Mutations in a minibinder against transcription initiation factor IIF subunit alpha

The target is transcription initiation factor IIF subunit alpha from Mesangiospermae, possibly a single domain of the protein.

Target sequence: MPPRGTQSSSRPGSTSGTPSSRAGSTSAAGPVTEEEIRAVLLQNAPVTTQDLVAKFKARLKSPEDKNAFAAILRRISKIQKTNGPNYVVLRDK

Starting binder sequence: MKKELEQMLLFFEQFEREFEQMMLKMGYSRRGIRRILRKFRRKMREFQEEFLREFQNKEHSREEIEEYIQIMYYKMLIHFWMMLDEEQEAKQ

The two are predicted to dock like this:
Amino acid sequence: MPPRGTQSSSRPGSTSGTPSSRAGSTSAAGPVTEEEIRAVLLQNAPVTTQDLVAKFKARLKSPEDKNAFAAILRRISKIQKTNGPNYVVLRDK
Amino acid sequence: MKKELEQMLLFFEQFEREFEQMMLKMGYSRRGIRRILRKFRRKMREFQEEFLREFQNKEHSREEIEEYIQIMYYKMLIHFWMMLDEEQEAKQ
């Protein structure tokens, strides 16, 4: 006897104004957002290129996720080269 | 143009040198660096081919070329560090 009728996963979006919780560190499985990258760069400045990638590595498994991450970094940050490690710093607008 | 292609190839050579310098600063031996760079060079060739294919098919301004190189640089960094991290995990 296969179980059925418990597929009530359809919730109509009638309350589309329901905001998701704003805990900025809860989304571990989605694409990396610009807000998350900005937070790391502000909180940990200066951040090395190695350290930045290490913080997000679990979310950079697919080529799509890697490309999106790179595009965000290009847009909001720049590389500061040194004789030692290279750093990622936020761009001034 | 041939000048723009030459500039792009110089950027790719510089990226490889930057990755080598990063490994030196991390304390890798020369033998270790050569082994790791050999593994990474296949990925770098894929990026170079993608880059050349993109620019040979369309006219681009100098600013567009520079912007694409910067995006490619970040893509190379991501792959480089993730490959090193995977190597460290596999040794544990």

All structures and binding outcomes described here are computed, not measured.

For the first mutant, with E to A at position 18, K to L at 25 and E to L at 89, predicted binding is far lower than for the starting baseline. No reliable pose emerges. In the baseline, binder E18 and K25, on helix 1, form a salt bridge with target K81 and a hydrogen bond to the target N83 backbone, respectively, while E89 on helix 3 pairs with target K57. The nonpolar replacements cannot make these interactions, though their individual costs are unresolved.

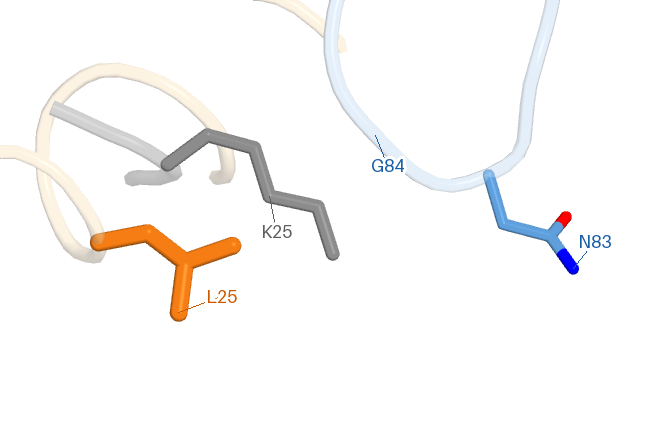
K to L at position 25, overlaid on the baseline pose near target N83 and G84, with the old side chain gray, the new one orange and target residues blue. Each close-up shows one of several predicted models, with close polar atoms joined by dashes; the text counts only contacts that most of the models share.

Q to S at position 14 gives a worse predicted binder, again without a dependable pose. This helix 1 glutamine has no persistent contact with the target, so the contacts do not explain the decline.

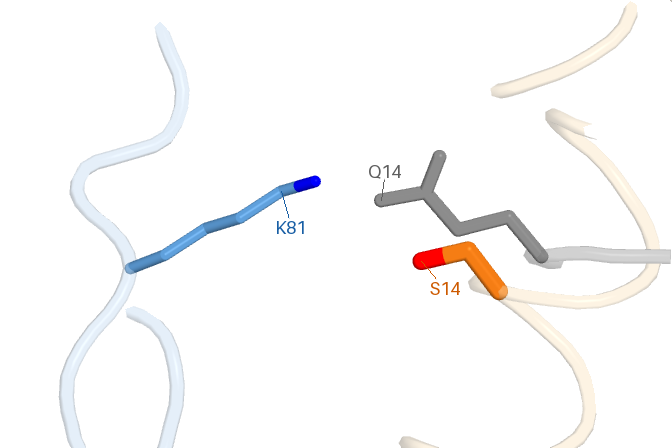
Q to S at position 14, overlaid on the baseline pose near target K81.

With Q to S at position 14, I to E at 71 and L to F at 77, the predicted binding outlook is strongly positive, and this mutant becomes the baseline. On helix 3, E71 retains the isoleucine's packing against target R74 and adds a salt bridge to it, although binder Q70 loses touch with that arginine. The larger F77 reaches target V53 as well as T49. Since S14 makes no steady contact and is unfavorable alone, charge pairing at 71, fuller packing at 77, or both probably account for the gain.

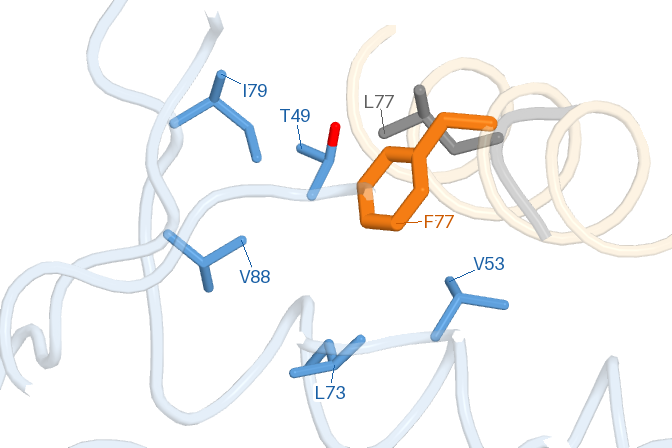
L to F at position 77, with target T49, V53, L73, I79 and V88.

Once K to M at position 25 is introduced, the binder is predicted to bind more weakly. The lysine donates a hydrogen bond to the backbone of target N83, whereas methionine has no side-chain donor and makes no lasting contact. This target loop appears to favor a polar partner.

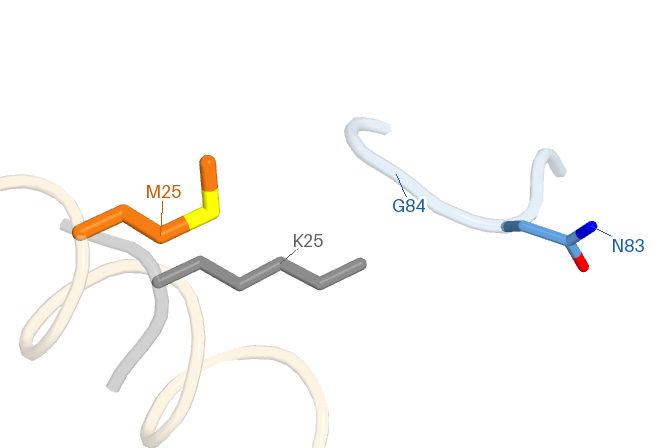
K to M at position 25, with target N83 and G84.

For M to Q at position 26, F to Y at 77 and D to N at 85 together, computed binding is much lower, and the pose is uncertain. Binder M26 only grazes target Q50, but F77 rests on target T49 and V53, and D85 forms a salt bridge with target K57. Neutralizing D85 or adding a hydroxyl to a largely nonpolar contact could each be costly.

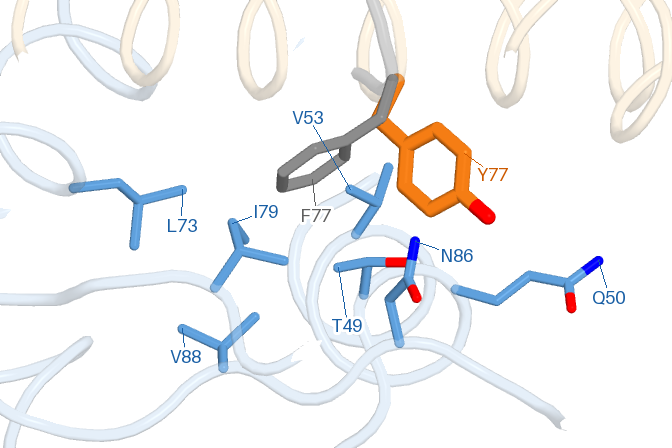
F to Y at position 77, with target T49, Q50, V53, L73, I79, N86 and V88.

I to V at position 78 yields a better predicted binder and is carried forward as the baseline. Valine, one methylene smaller, still packs against target K66, F69 and A70. Binder K75 now meets target A70, and binder F77 extends to target L73 and I79, suggesting that the smaller side chain lets helix 3 settle more snugly.

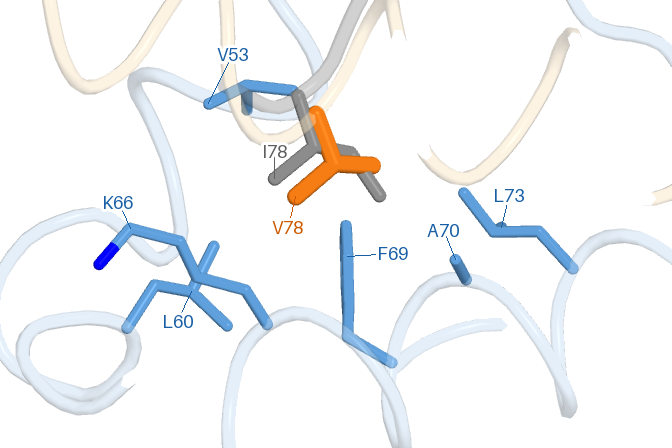
I to V at position 78, with target V53, L60, K66, F69, A70 and L73.

The mutant combining K to R at position 3, Y to F at 74 and W to Y at 81 has a strongly negative predicted outlook. Position 3 has no steady target contact in either form. Lacking the hydroxyl, binder F74 loses the hydrogen bonds to target S77, along with packing on R74. Binder Y81 keeps target Q50 and V53 but gives up the tryptophan's hydrogen bond and packing with T49. Helix 1 also loses hydrogen bonds to target N83 and N86. Either aromatic substitution could contribute.

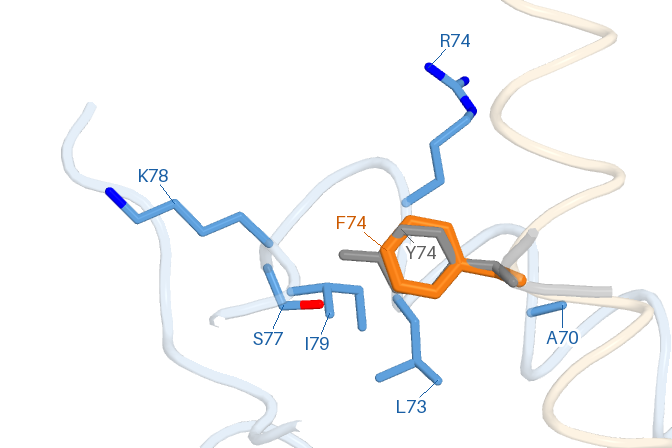
Y to F at position 74, with target A70, L73, R74, S77, K78 and I79.

Once M to E at position 82 is made, the binder becomes weaker in the prediction. The methionine lies among target V53, K57, L60 and K66, while glutamate touches only P63 and pairs with neither lysine. The pose shifts, bringing binder F11 and M22 onto the target but breaking the polar contacts of binder E18 and K25. Despite its flanking positive charges, this site seems to need a hydrophobic side chain.

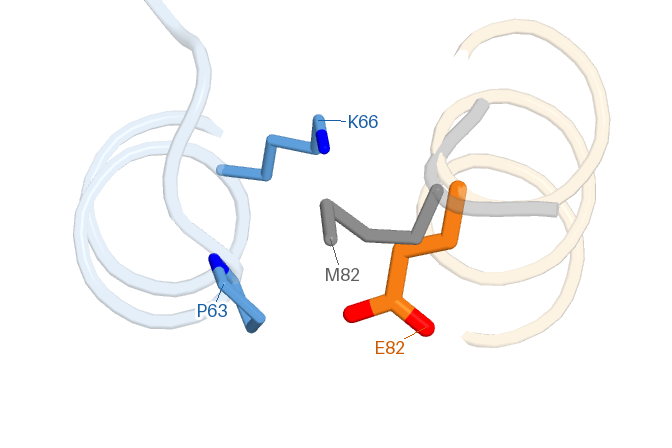
M to E at position 82, with the baseline binder overlaid on the new pose near target P63 and K66.

For M to L at position 22, E to Y at 67 and F to L at 77, predicted binding is far lower, with no trustworthy pose. Binder M22 merely brushes target G84, P85 and N86. The likelier liabilities are removing the charge that pairs binder E67 with target R74, and replacing the ring that spans target T49, V53, L73 and I79, but this mutant cannot separate them.

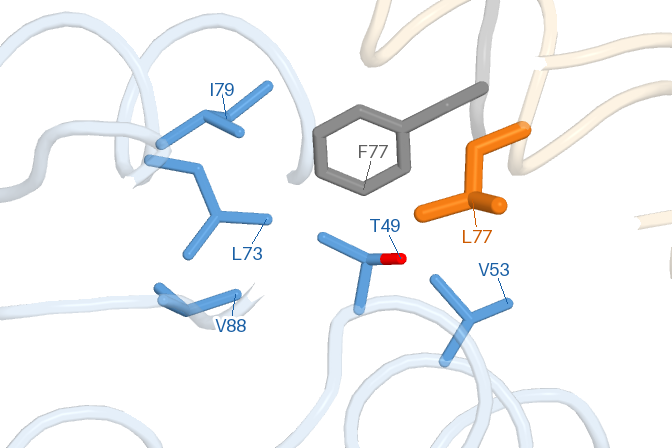
F to L at position 77, with target T49, V53, L73, I79 and V88.

M to R at position 26 makes a worse binder by prediction. Arginine turns a marginal contact with target Q50 into a hydrogen bond. However, the salt bridges from binder E18 to target K81 and from binder E67 to target R74 disappear, as does packing of binder Y73 on target K81. These losses apparently outweigh the new bond.

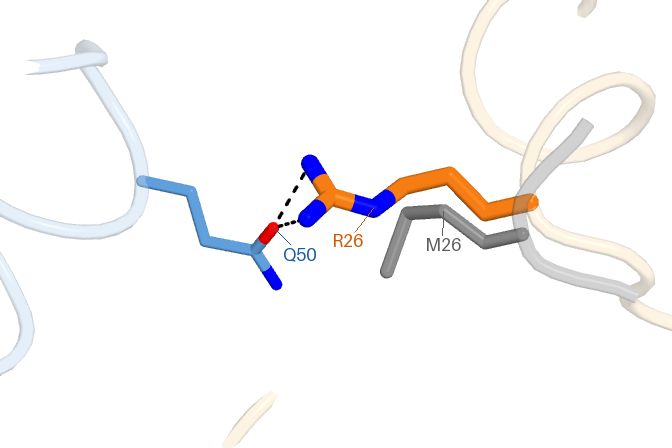
M to R at position 26, with target Q50.

For W to Y at position 81 alone, the computed outlook is strongly negative. Tyrosine still packs against target T49, Q50 and V53, but lacks the hydrogen bond to T49. Binder K75 and F77 gain contacts, while binder E67, Y73 and Y74 lose polar links to target R74, N86 and S77, respectively. The indole's shape and NH donor probably help position the whole helix, and this mutation could by itself explain the earlier triple mutant containing it.

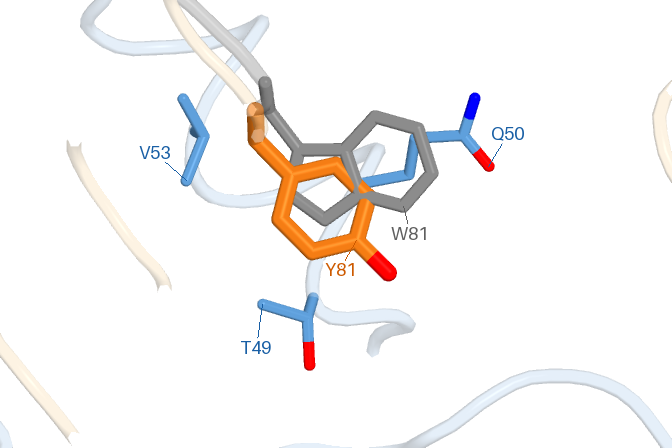
W to Y at position 81, with target T49, Q50 and V53.

Once Y to Q at position 74, H to R at 79 and E to R at 89 are introduced, the binder is expected to be much weaker, and it has no well-defined pose. The mutations remove the ring lying on target A70, L73, R74 and I79, replace a histidine that hydrogen bonds to target N67, and reverse the charge facing target K57. Lost packing and repulsion from target lysines are both plausible causes.

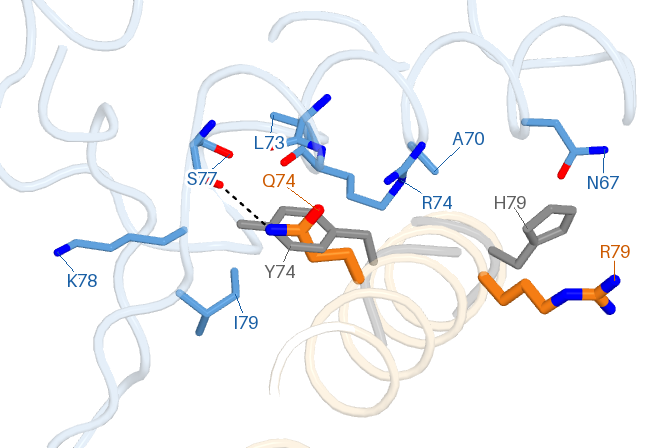
Y to Q at position 74 and H to R at 79, with target N67, A70, L73, R74, S77, K78 and I79.

For Q to L at position 70, modelled binding is far lower. Leucine packs against target R74, where the glutamine has no steady contact, but binder E18 loses its hydrogen bond to target N86 and binder Y73 leaves target K81. These changes do not readily explain so large a drop.

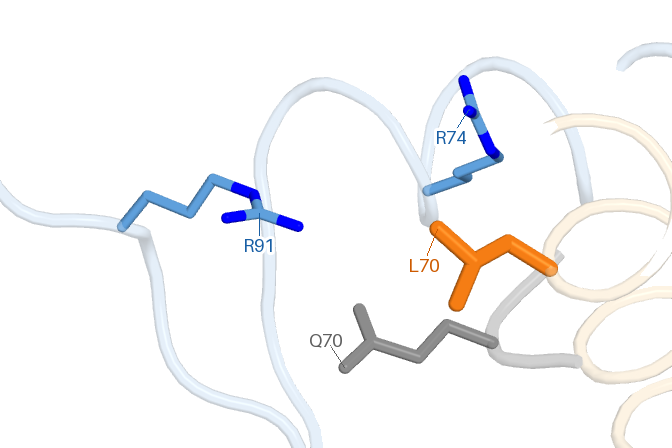
Q to L at position 70, with target R74 and R91.

M to T at position 22 produces a worse predicted binder. The shorter threonine loses the methionine's faint contact with target G84, P85 and N86. Binder Y74 gains a hydrogen bond to the target K78 backbone, but binder E67, Y73 and H79 lose interactions with target R74, K81 and P63, respectively. The effect may be indirect, through how the binder's helices pack together.

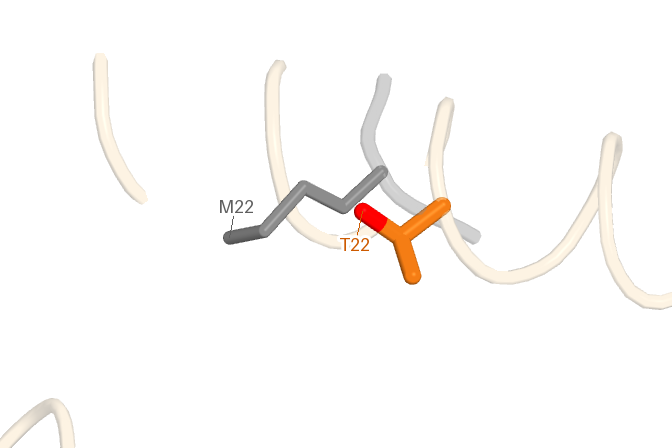
M to T at position 22, with the baseline binder overlaid on the new pose and no target residue close enough to draw.

With H to W at position 79, the predicted outlook is negative. Tryptophan preserves the packing on target P63 and K66 and the hydrogen bond to N67. Farther away, binder E18 and E67 lose their salt bridges and binder K25 its hydrogen bond, so accommodating the larger ring may strain the fit elsewhere.

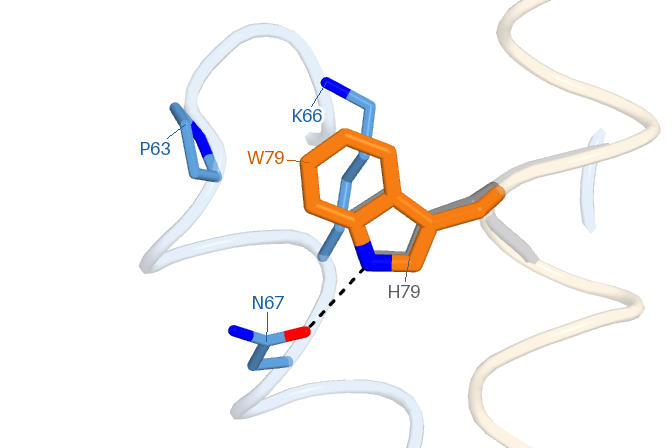
H to W at position 79, with target P63, K66 and N67.

Once E to R at position 18, E to I at 67 and L to V at 84 are combined, predicted binding weakens. Binder R18 keeps a hydrogen bond to target N86 but cannot pair with the like-charged target K81, and binder I67 only skims target R74. Binder V84 loses a slight contact with target Q50, and the packing of binder Y73 and F77 diminishes. The missing salt bridges are a likely, though not isolated, cause.

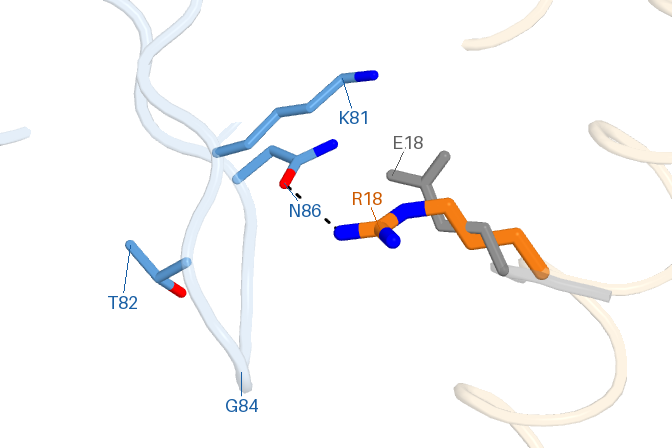
E to R at position 18, with target K81, T82, G84 and N86.

The best design overall carries Q to S at position 14, I to E at 71, L to F at 77 and I to V at 78. It is predicted to bind far better than the starting design, with a confidently modelled interface.

Final binder sequence: MKKELEQMLLFFESFEREFEQMMLKMGYSRRGIRRILRKFRRKMREFQEEFLREFQNKEHSREEIEEYIQEMYYKMFVHFWMMLDEEQEAKQ

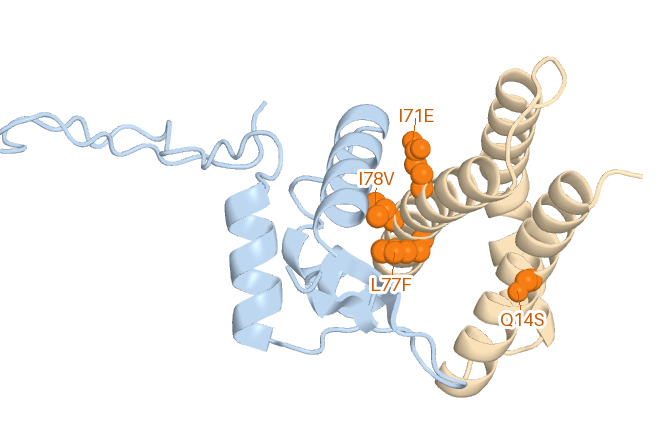
The final complex, with the target pale blue, the binder pale orange and side chains that differ from the start as orange spheres.

The predictions favor a closely fitted hydrophobic face on binder helix 3. W81 packs on and hydrogen bonds to target T49, and Y74 similarly combines a ring with hydrogen bonding to target S77. F77 covers the nonpolar patch around target V53, L73 and I79, a compact valine suits position 78, and M82 fills the site beside target L60. Binder Y73 and H79 add ring packing and hydrogen bonds at the margins.

Around this core, the predictions favor acidic binder residues facing the target's basic ones: E18 opposite K81, E67 and E71 near R74, and D85 and E89 opposite K57. Support for these comes from contacts and combined mutations only. Binder position 25 appears to need a hydrogen bond donor for the target N83 backbone. Single mutants argue against glutamate at binder position 82, tyrosine at 81, tryptophan at 79, methionine at 25 and threonine at 22. They also disfavor leucine at 70 and arginine at 26, where a new local contact comes with the loss of established ones elsewhere.